The binder covers a surface made mostly of loops, with a few strand residues and a short stretch of helix, on a cupin type-1 domain-containing protein from Dothideomycetidae. Aromatic side chains and valines lie there among histidines and charged groups.

Target sequence: MAFKSTNLKERVDTVQEHWHPQHILTLNSSHSIKVASIKGDFVWHSHPDTDELFYCVSGGPFRIELCTSATSPQEAETKGPDETVNLRIGDVFCVPKAMQHRPMADVETGIMLIEKVGTVNTGERERDERTKDVPESAGK

The binder is an 85-residue minibinder with three helices, the second of which runs along this surface.

Starting binder sequence: GLEEIKREVEEVKREAEELLAEIKRLEAAARDRAAERRLKALRLYTFMALSVIDDLLTIDDVEIIREKLEAAKEEVESIRRRARQ

In silico complex, binder last:
């Protein structure tokens, strides 16, 4: 097998579906690097066990709404954002673990994401009343 | 061992992909804004679940895969129940 680089913009340009991350590589068996094509509003969510790095590859700018006072997506939805981060091409921002956030793009935007492998989304568990008292899905 | 757990990951992936397709069909058929918004959110949560599942195919630690796969299965089941409300 030949050693090859991956151009993130070229790779994300092949992605047809918005918000559907595509795996690029796994670093140190611990962190996943992914690309996604985005447009419109995502959902409020958080990741208790990983920081989540966003990098703007193409298009943009896009923004990440943060609700730093919320402990659930329902609370974030009710309160709305208390901080907003704008990313233009070349910008990077790292959402701290456990922070409620919602990426949003008015125009088609390509992004790269870095996070721990197997990061569980806590948003659905927090919305699902039938899973009350379920421990955080933290991997260590 | 690893081969068996990776086959389980692939099975859960197939189930999540089927759920995604079902949600897309329901979303396309939605007749009011509330249903459309709810199904869109569930579609986006399903993408996140698929992202988690795909990660598990890239590592070799059986204990980590097993733990995370169980969490992913619970997430997929929760999304399925909500999609069918």
């Amino acid at each position: 097998m030949a050693f090859k680089s991956t151009n993130l913009k070229e790779r994300v340009d092949t992605v047809q579906e918005h918000w559907h991350p595509q795996h690029i590589l796994t670093l140190n068996s611990s962190h996943s690097i992914k690309v996604a094509s985005i447009k419109g509003d995502f959902v409020w969510h958080s990741h208790p066990d990983t920081d989540e790095l966003f990098y703007c590859v193409s298009g943009g700018p896009f923004r990440i709404e943060l609700c730093t006072s919320a402990t659930s997506p329902q609370e974030a939805e009710t309160k709305g954002p208390d901080e907003t981060v704008n990313l233009r091409i070349g910008d990077v921002f790292c959402v701290p673990k456990a922070m409620q956030h919602r990426p949003m793009a008015d125009v088609e935007t390509g992004i790269m994401l870095i996070e721990k492998v197997g990061t569980v989304n806590t948003g659905e568990r927090e919305r699902d009343e039938r899973t009350k008292d379920v421990p955080e899905s933290a991997g260590k | 061992g690893l081969e068996e757990i990776k086959r389980e990951v692939e099975e859960v992936k197939r189930e999540a992909e089927e759920l995604l397709a079902e949600i897309k069909r329901l979303e396309a058929a939605a007749r009011d804004r509330a249903a459309e918004r709810r199904l869109k959110a569930l579609r986006l949560y399903t993408f996140m679940a698929l992202s988690v599942i795909d990660d598990l195919l890239t590592i070799d630690d059986v204990e980590i895969i097993r733990e995370k796969l169980e969490a992913a299965k619970e997430e997929v089941e929760s999304i399925r129940r909500r999609a069918r409300q």

All structures and outcomes here come from computational prediction, not measurement. Each round mutates the best binder so far, called the baseline, and is compared with it.

## Round 1: T58A/A72V

Does T58A/A72V improve binding to the target? Yes, a large improvement is predicted, and this becomes the baseline.

On helix 2, A58 keeps threonine's contact with target H23 but gives up its hydrogen bond to target T26. On helix 3, V72 grazes target V120, where alanine has no steady partner. Binder K68 and E75 gain contacts with target G118 and V120, while binder Y45 loses target G123 and binder S51 loses its backbone hydrogen bond to target K34. Helix 3 may sit better against the target loop, though neither mutation can be credited alone.

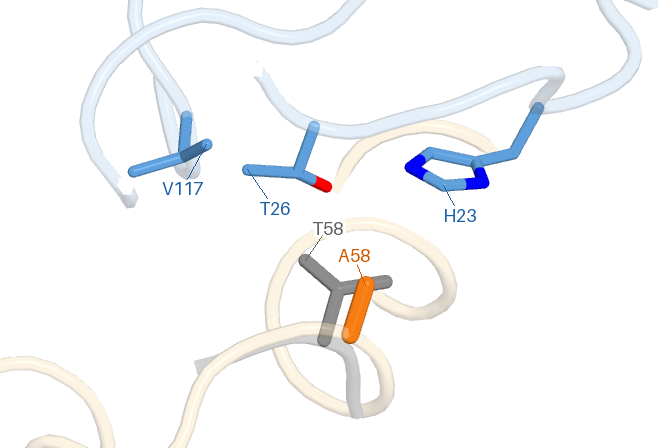
T58A near target H23, T26 and V117, with the old side chain gray, the new one orange and target residues blue. These views use one predicted model apiece and draw its polar contacts as dashes; the text counts only contacts that most of the models share.

## Round 2: K40R/D55N

True or false: with K40R/D55N, the binder no longer binds as well as the baseline? True, it is predicted to bind less well.

Both sites are on helix 2. R40 retains lysine's hydrogen bond to the backbone of target D41. Neutral N55 still meets target S32 and V117, but loses aspartate's salt bridge to target K34 and its hydrogen bond to the backbone of target G118. Those losses probably outweigh a new salt bridge between binder K68 and target D49.

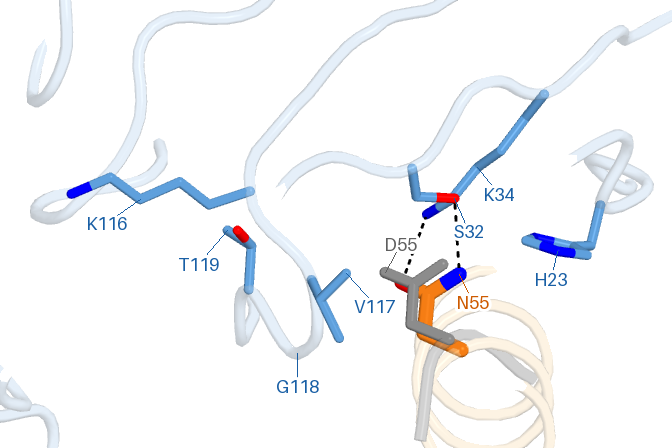
D55N with target S32, K34, V117 and G118.

## Round 3: M48F

Does M48F help or hurt? It hurts predicted binding.

In the middle of helix 2, methionine lies against target F42, H45 and N121. Phenylalanine keeps N121 but trades the others for target H47, T119 and V120. Binder V52 also gains target T119, while binder E75 loses target V120. A rigid ring may be unable to follow the flexible methionine toward F42 and H45.

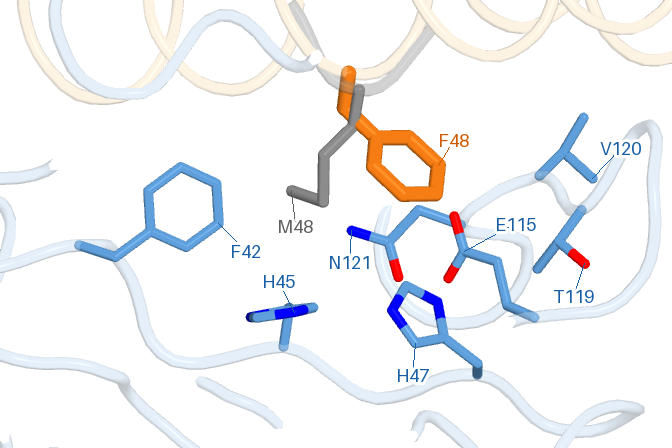
M48F among target F42, H45, H47 and N121.

## Round 4: K40E

Is binding weaker or stronger with K40E? Neither, by prediction, so the baseline stays.

Lysine's hydrogen bond to the backbone of target D41 disappears, and glutamate finds no lasting partner. Since even a charge reversal is tolerated, that bond seems to contribute little.

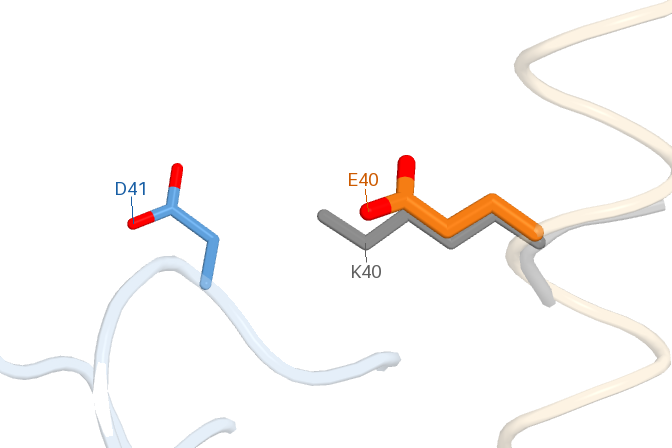
K40E beside target D41.

## Round 5: E75M

Does E75M hurt binding? No, computed binding is essentially unchanged, and the mutation is not kept.

On helix 3, glutamate rests against target V120, whereas methionine only brushes target V120 and E124. A more hydrophobic side chain presumably offers little unless it becomes buried.

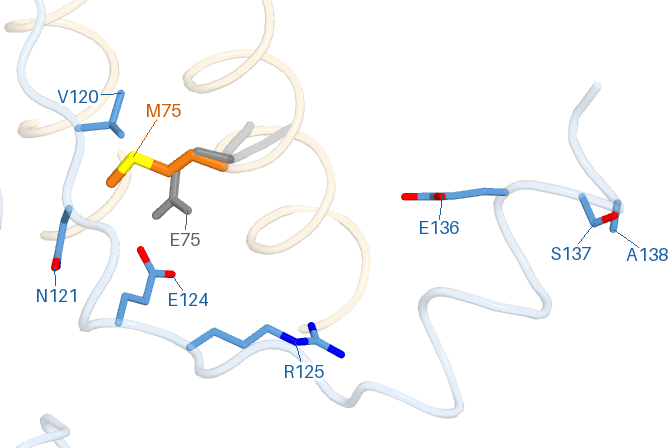
E75M near target V120 and E124.

## Round 6: L44H/I59T

Is L44H/I59T an improvement? No, it is a large predicted regression.

In the baseline, L44 on helix 2 nestles against target W19, F42 and V43, and I59 in the following loop touches target V117. The variant cannot be placed reliably, so its contacts are unknown. Both mutations bring polar groups to hydrophobic contacts, and either could be responsible.

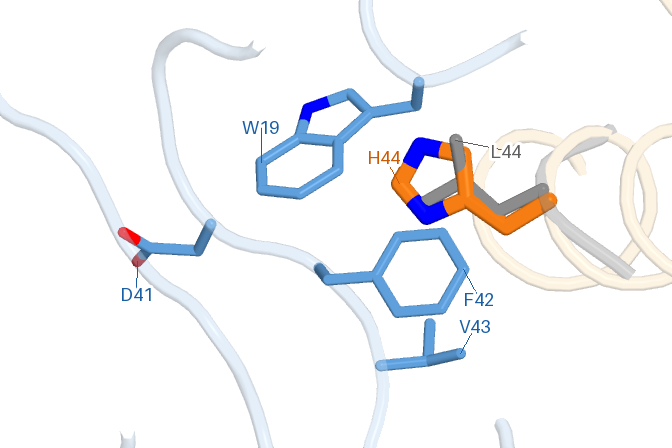
L44H overlaid on the baseline pose, with target W19, F42 and V43.

## Round 7: Y45L/S78E

True or false: Y45L/S78E binds less well than the baseline? True, and by a wide predicted margin.

Baseline Y45, on helix 2, spans target V43, N121 and E124, while S78 on helix 3 hydrogen-bonds to the backbone of that same E124. No trustworthy arrangement emerges for the variant. Leucine may lack the ring's reach, or the new glutamate may be repelled by target E124.

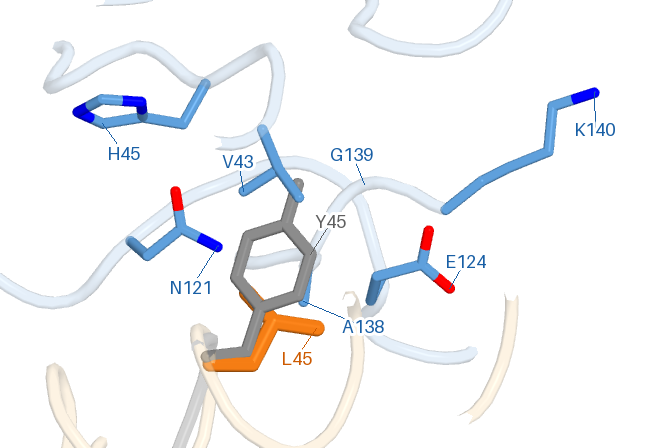
Y45L overlaid on the baseline pose, with target V43, N121 and E124.

## Round 8: Y45F/R81Y

Does Y45F/R81Y help or hurt? It hurts modelled binding severely.

Phenylalanine preserves the ring that meets target V43, N121 and E124, removing only the hydroxyl. Binder R81, on helix 3, has no steady target contact in the baseline. Yet the variant's placement is uncertain. It is tempting to blame the missing hydroxyl, but a paired change cannot establish that.

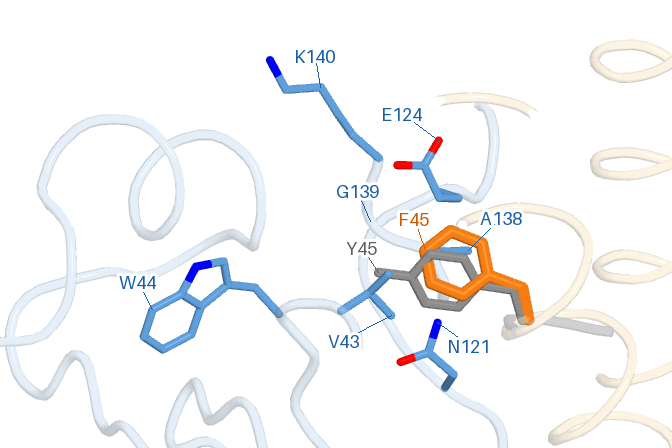
Y45F superimposed on the baseline pose, near target V43, W44 and N121.

## Round 9: Y45I/L50A

Is the binder weaker or stronger with Y45I/L50A? It is expected to bind much more weakly.

Isoleucine replaces the flat ring lying against target V43, N121 and E124, and alanine shortens a helix 2 leucine that only skims target H20. With no dependable pose to inspect, plausible causes include poor packing by the branched isoleucine and lost support within the binder.

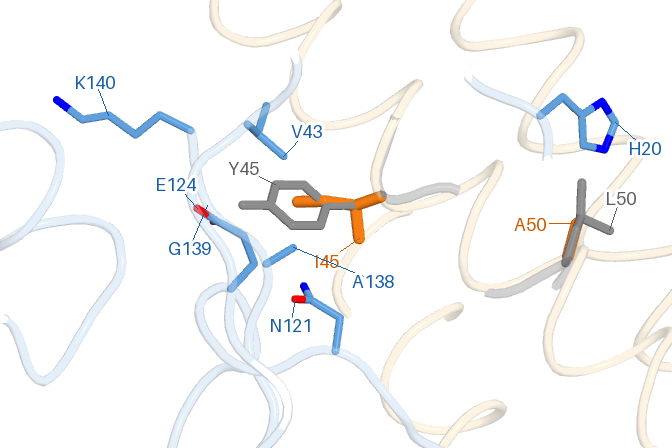
Y45I/L50A overlaid on the baseline pose, with target H20, V43 and N121.

## Round 10: R81N

Does R81N hurt binding? Yes, predicted binding falls sharply.

The arginine has no consistent target partner in the baseline, and the variant has no reliable pose, so contacts do not explain this result. Asparagine's low helix propensity might play a part. This position's sensitivity also means that R81Y could account for round 8.

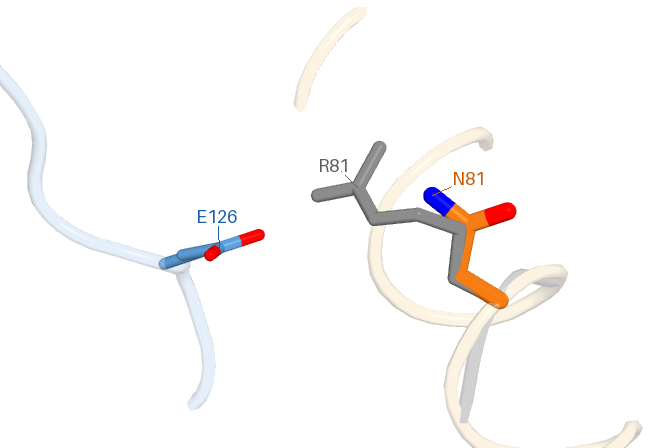
R81N superimposed on the baseline pose, near target E126.

## Round 11: R37Y/S51Y

Does R37Y/S51Y represent an improvement? No, the prediction is a major step backward.

On helix 2 of the baseline, R37 makes no steady target contact, while S51 touches target P21 and hydrogen-bonds to target K34. The variant cannot be positioned with confidence. Tyrosine may be too bulky for the serine's space, although an effect of R37Y cannot be excluded.

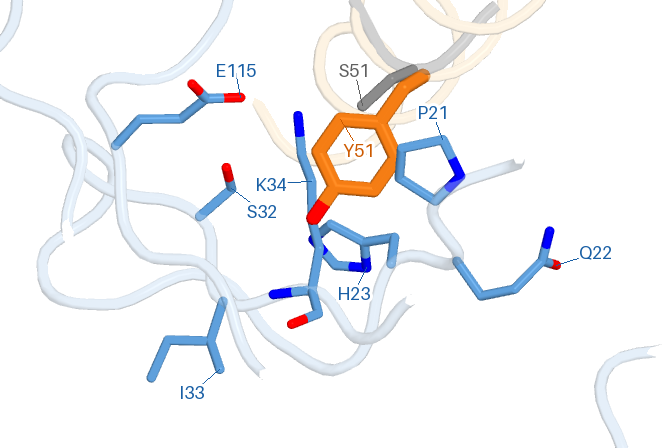
S51Y overlaid on the baseline pose, with target P21, H23 and K34.

## Round 12: A41W/S78K

True or false: A41W/S78K falls short of the baseline? True, its computed binding is weaker.

On helix 2, A41 just reaches target V43, whereas tryptophan lies against target V43 and E77. Binder R37 also gains a salt bridge to target E77. However, K78 exchanges serine's hydrogen bond to the backbone of target E124 for a glancing contact with target E126. That loss, or the cost of accommodating tryptophan, may outweigh the added contacts.

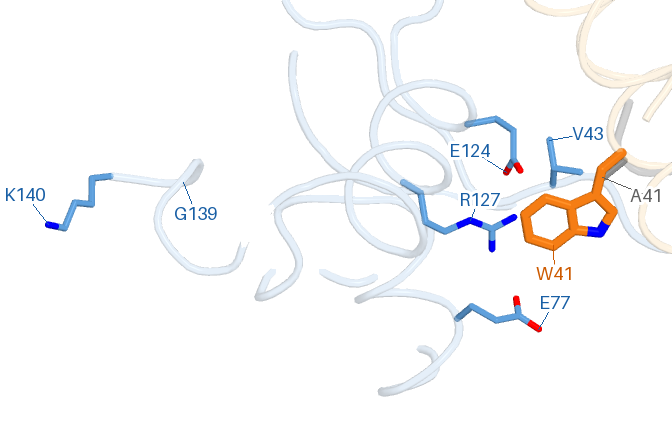
A41W near target V43 and E77.

## Round 13: V52A

Does V52A help or hurt? It helps predicted binding, and the variant becomes the baseline.

Valine on helix 2 touches target G118 and V120, and alanine keeps only G118. In return, binder M48 adds target H47 and V120 to its existing partners, and binder I59 reaches target T26. The smaller, helix-friendly residue probably lets its neighbours settle more snugly against the target.

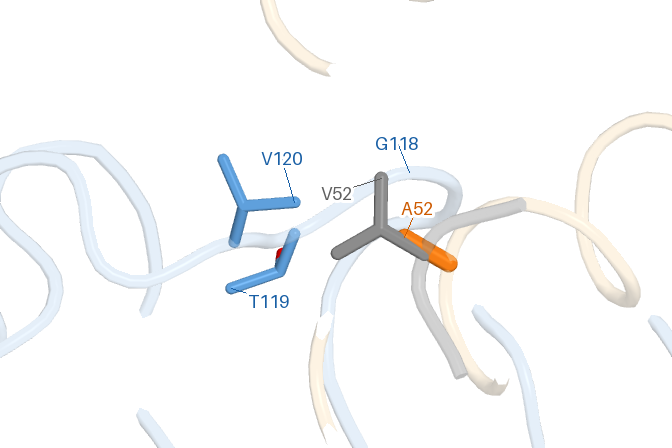
V52A beside target G118, T119 and V120.

## Round 14: L44Q

Is binding weaker or stronger with L44Q? It is predicted to be far weaker.

Leucine sits against target W19, F42 and V43, while the glutamine variant has no convincing pose. A polar amide is probably a poor match for this hydrophobic patch. The single mutation isolates position 44 and is consistent with the histidine result in round 6.

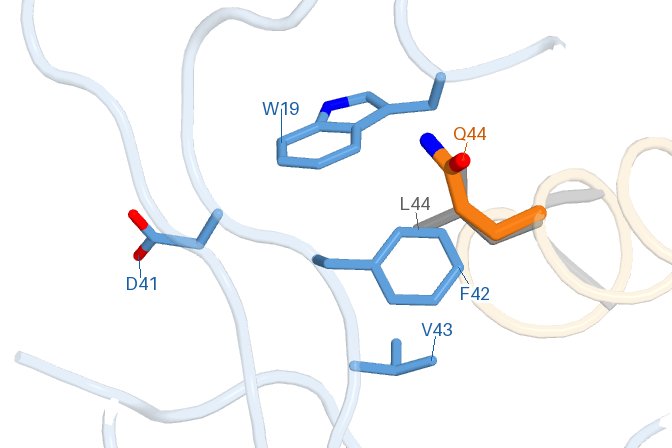
L44Q overlaid on the baseline pose, with target W19, F42 and V43.

## Round 15: M48T

Does M48T hurt binding? Yes, the modelled loss is large.

Methionine now contacts target F42, H45, H47, V120 and N121, whereas threonine holds on to none of them. Binder L44 also loses target V43, and the salt bridge from binder R82 to target E124 breaks. Threonine appears too short to fill the site, with effects that spread across the interface.

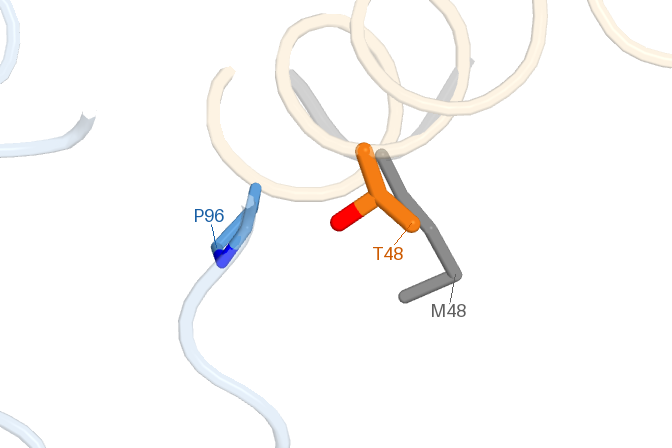
M48T with the baseline binder laid onto the variant's pose, showing target P96.

## Round 16: Y45L/L56I

Does Y45L/L56I improve on the baseline? No, a large regression is predicted.

Baseline Y45 rests on target V43 and N121, while L56 on helix 2 only grazes target G118. The variant's pose is too uncertain to read. Y45L is shared with round 7, which casts suspicion on losing the tyrosine, although branched isoleucine could also disturb the helix.

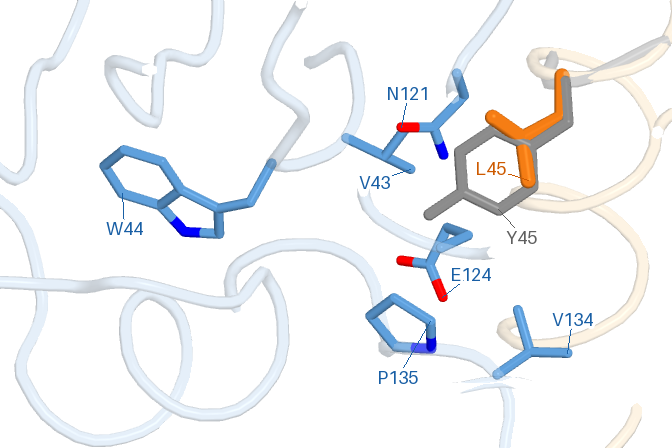
Y45L superimposed on the baseline pose, near target V43, W44 and N121.

## What this target wants

The best design carries V52A/T58A/A72V. It is predicted to bind far better than the start, and its interface is modelled with confidence.

Final binder sequence: GLEEIKREVEEVKREAEELLAEIKRLEAAARDRAAERRLKALRLYTFMALSAIDDLLAIDDVEIIREKLEAVKEEVESIRRRARQ

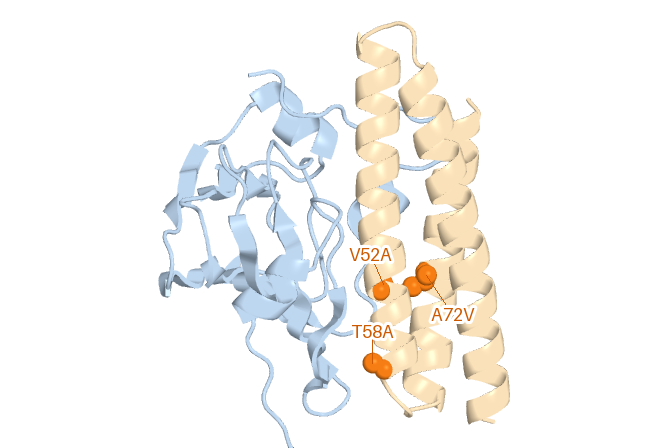
The whole final complex, with the target pale blue, the binder pale orange and side chains that differ from the start as orange spheres.

The predictions favor an interface carried by binder helix 2. The clearest preferences are a hydrophobic leucine at 44, against target W19, F42 and V43, and a long, flexible methionine at 48, reaching target F42 and H45. Paired mutations suggest, less firmly, keeping tyrosine at 45, a small serine at 51 and a negative aspartate at 55, the last two facing target K34.

Alanine is favored over valine at binder position 52, beside the target loop around G118, and binder A58 and V72 are supported as a pair. Binder positions 40 and 75 tolerate some change. Binder F47 lies against target W19 and H20, and binder K24, E74 and R82 form salt bridges with target E17, R125 and E124, respectively, but their importance is untested.

The predictions argue against polar side chains at binder position 44, a rigid ring or a short branch at 48, and probably bulk at 51. They also favor keeping binder R81, which shows that a residue without a steady target contact is not always free to change.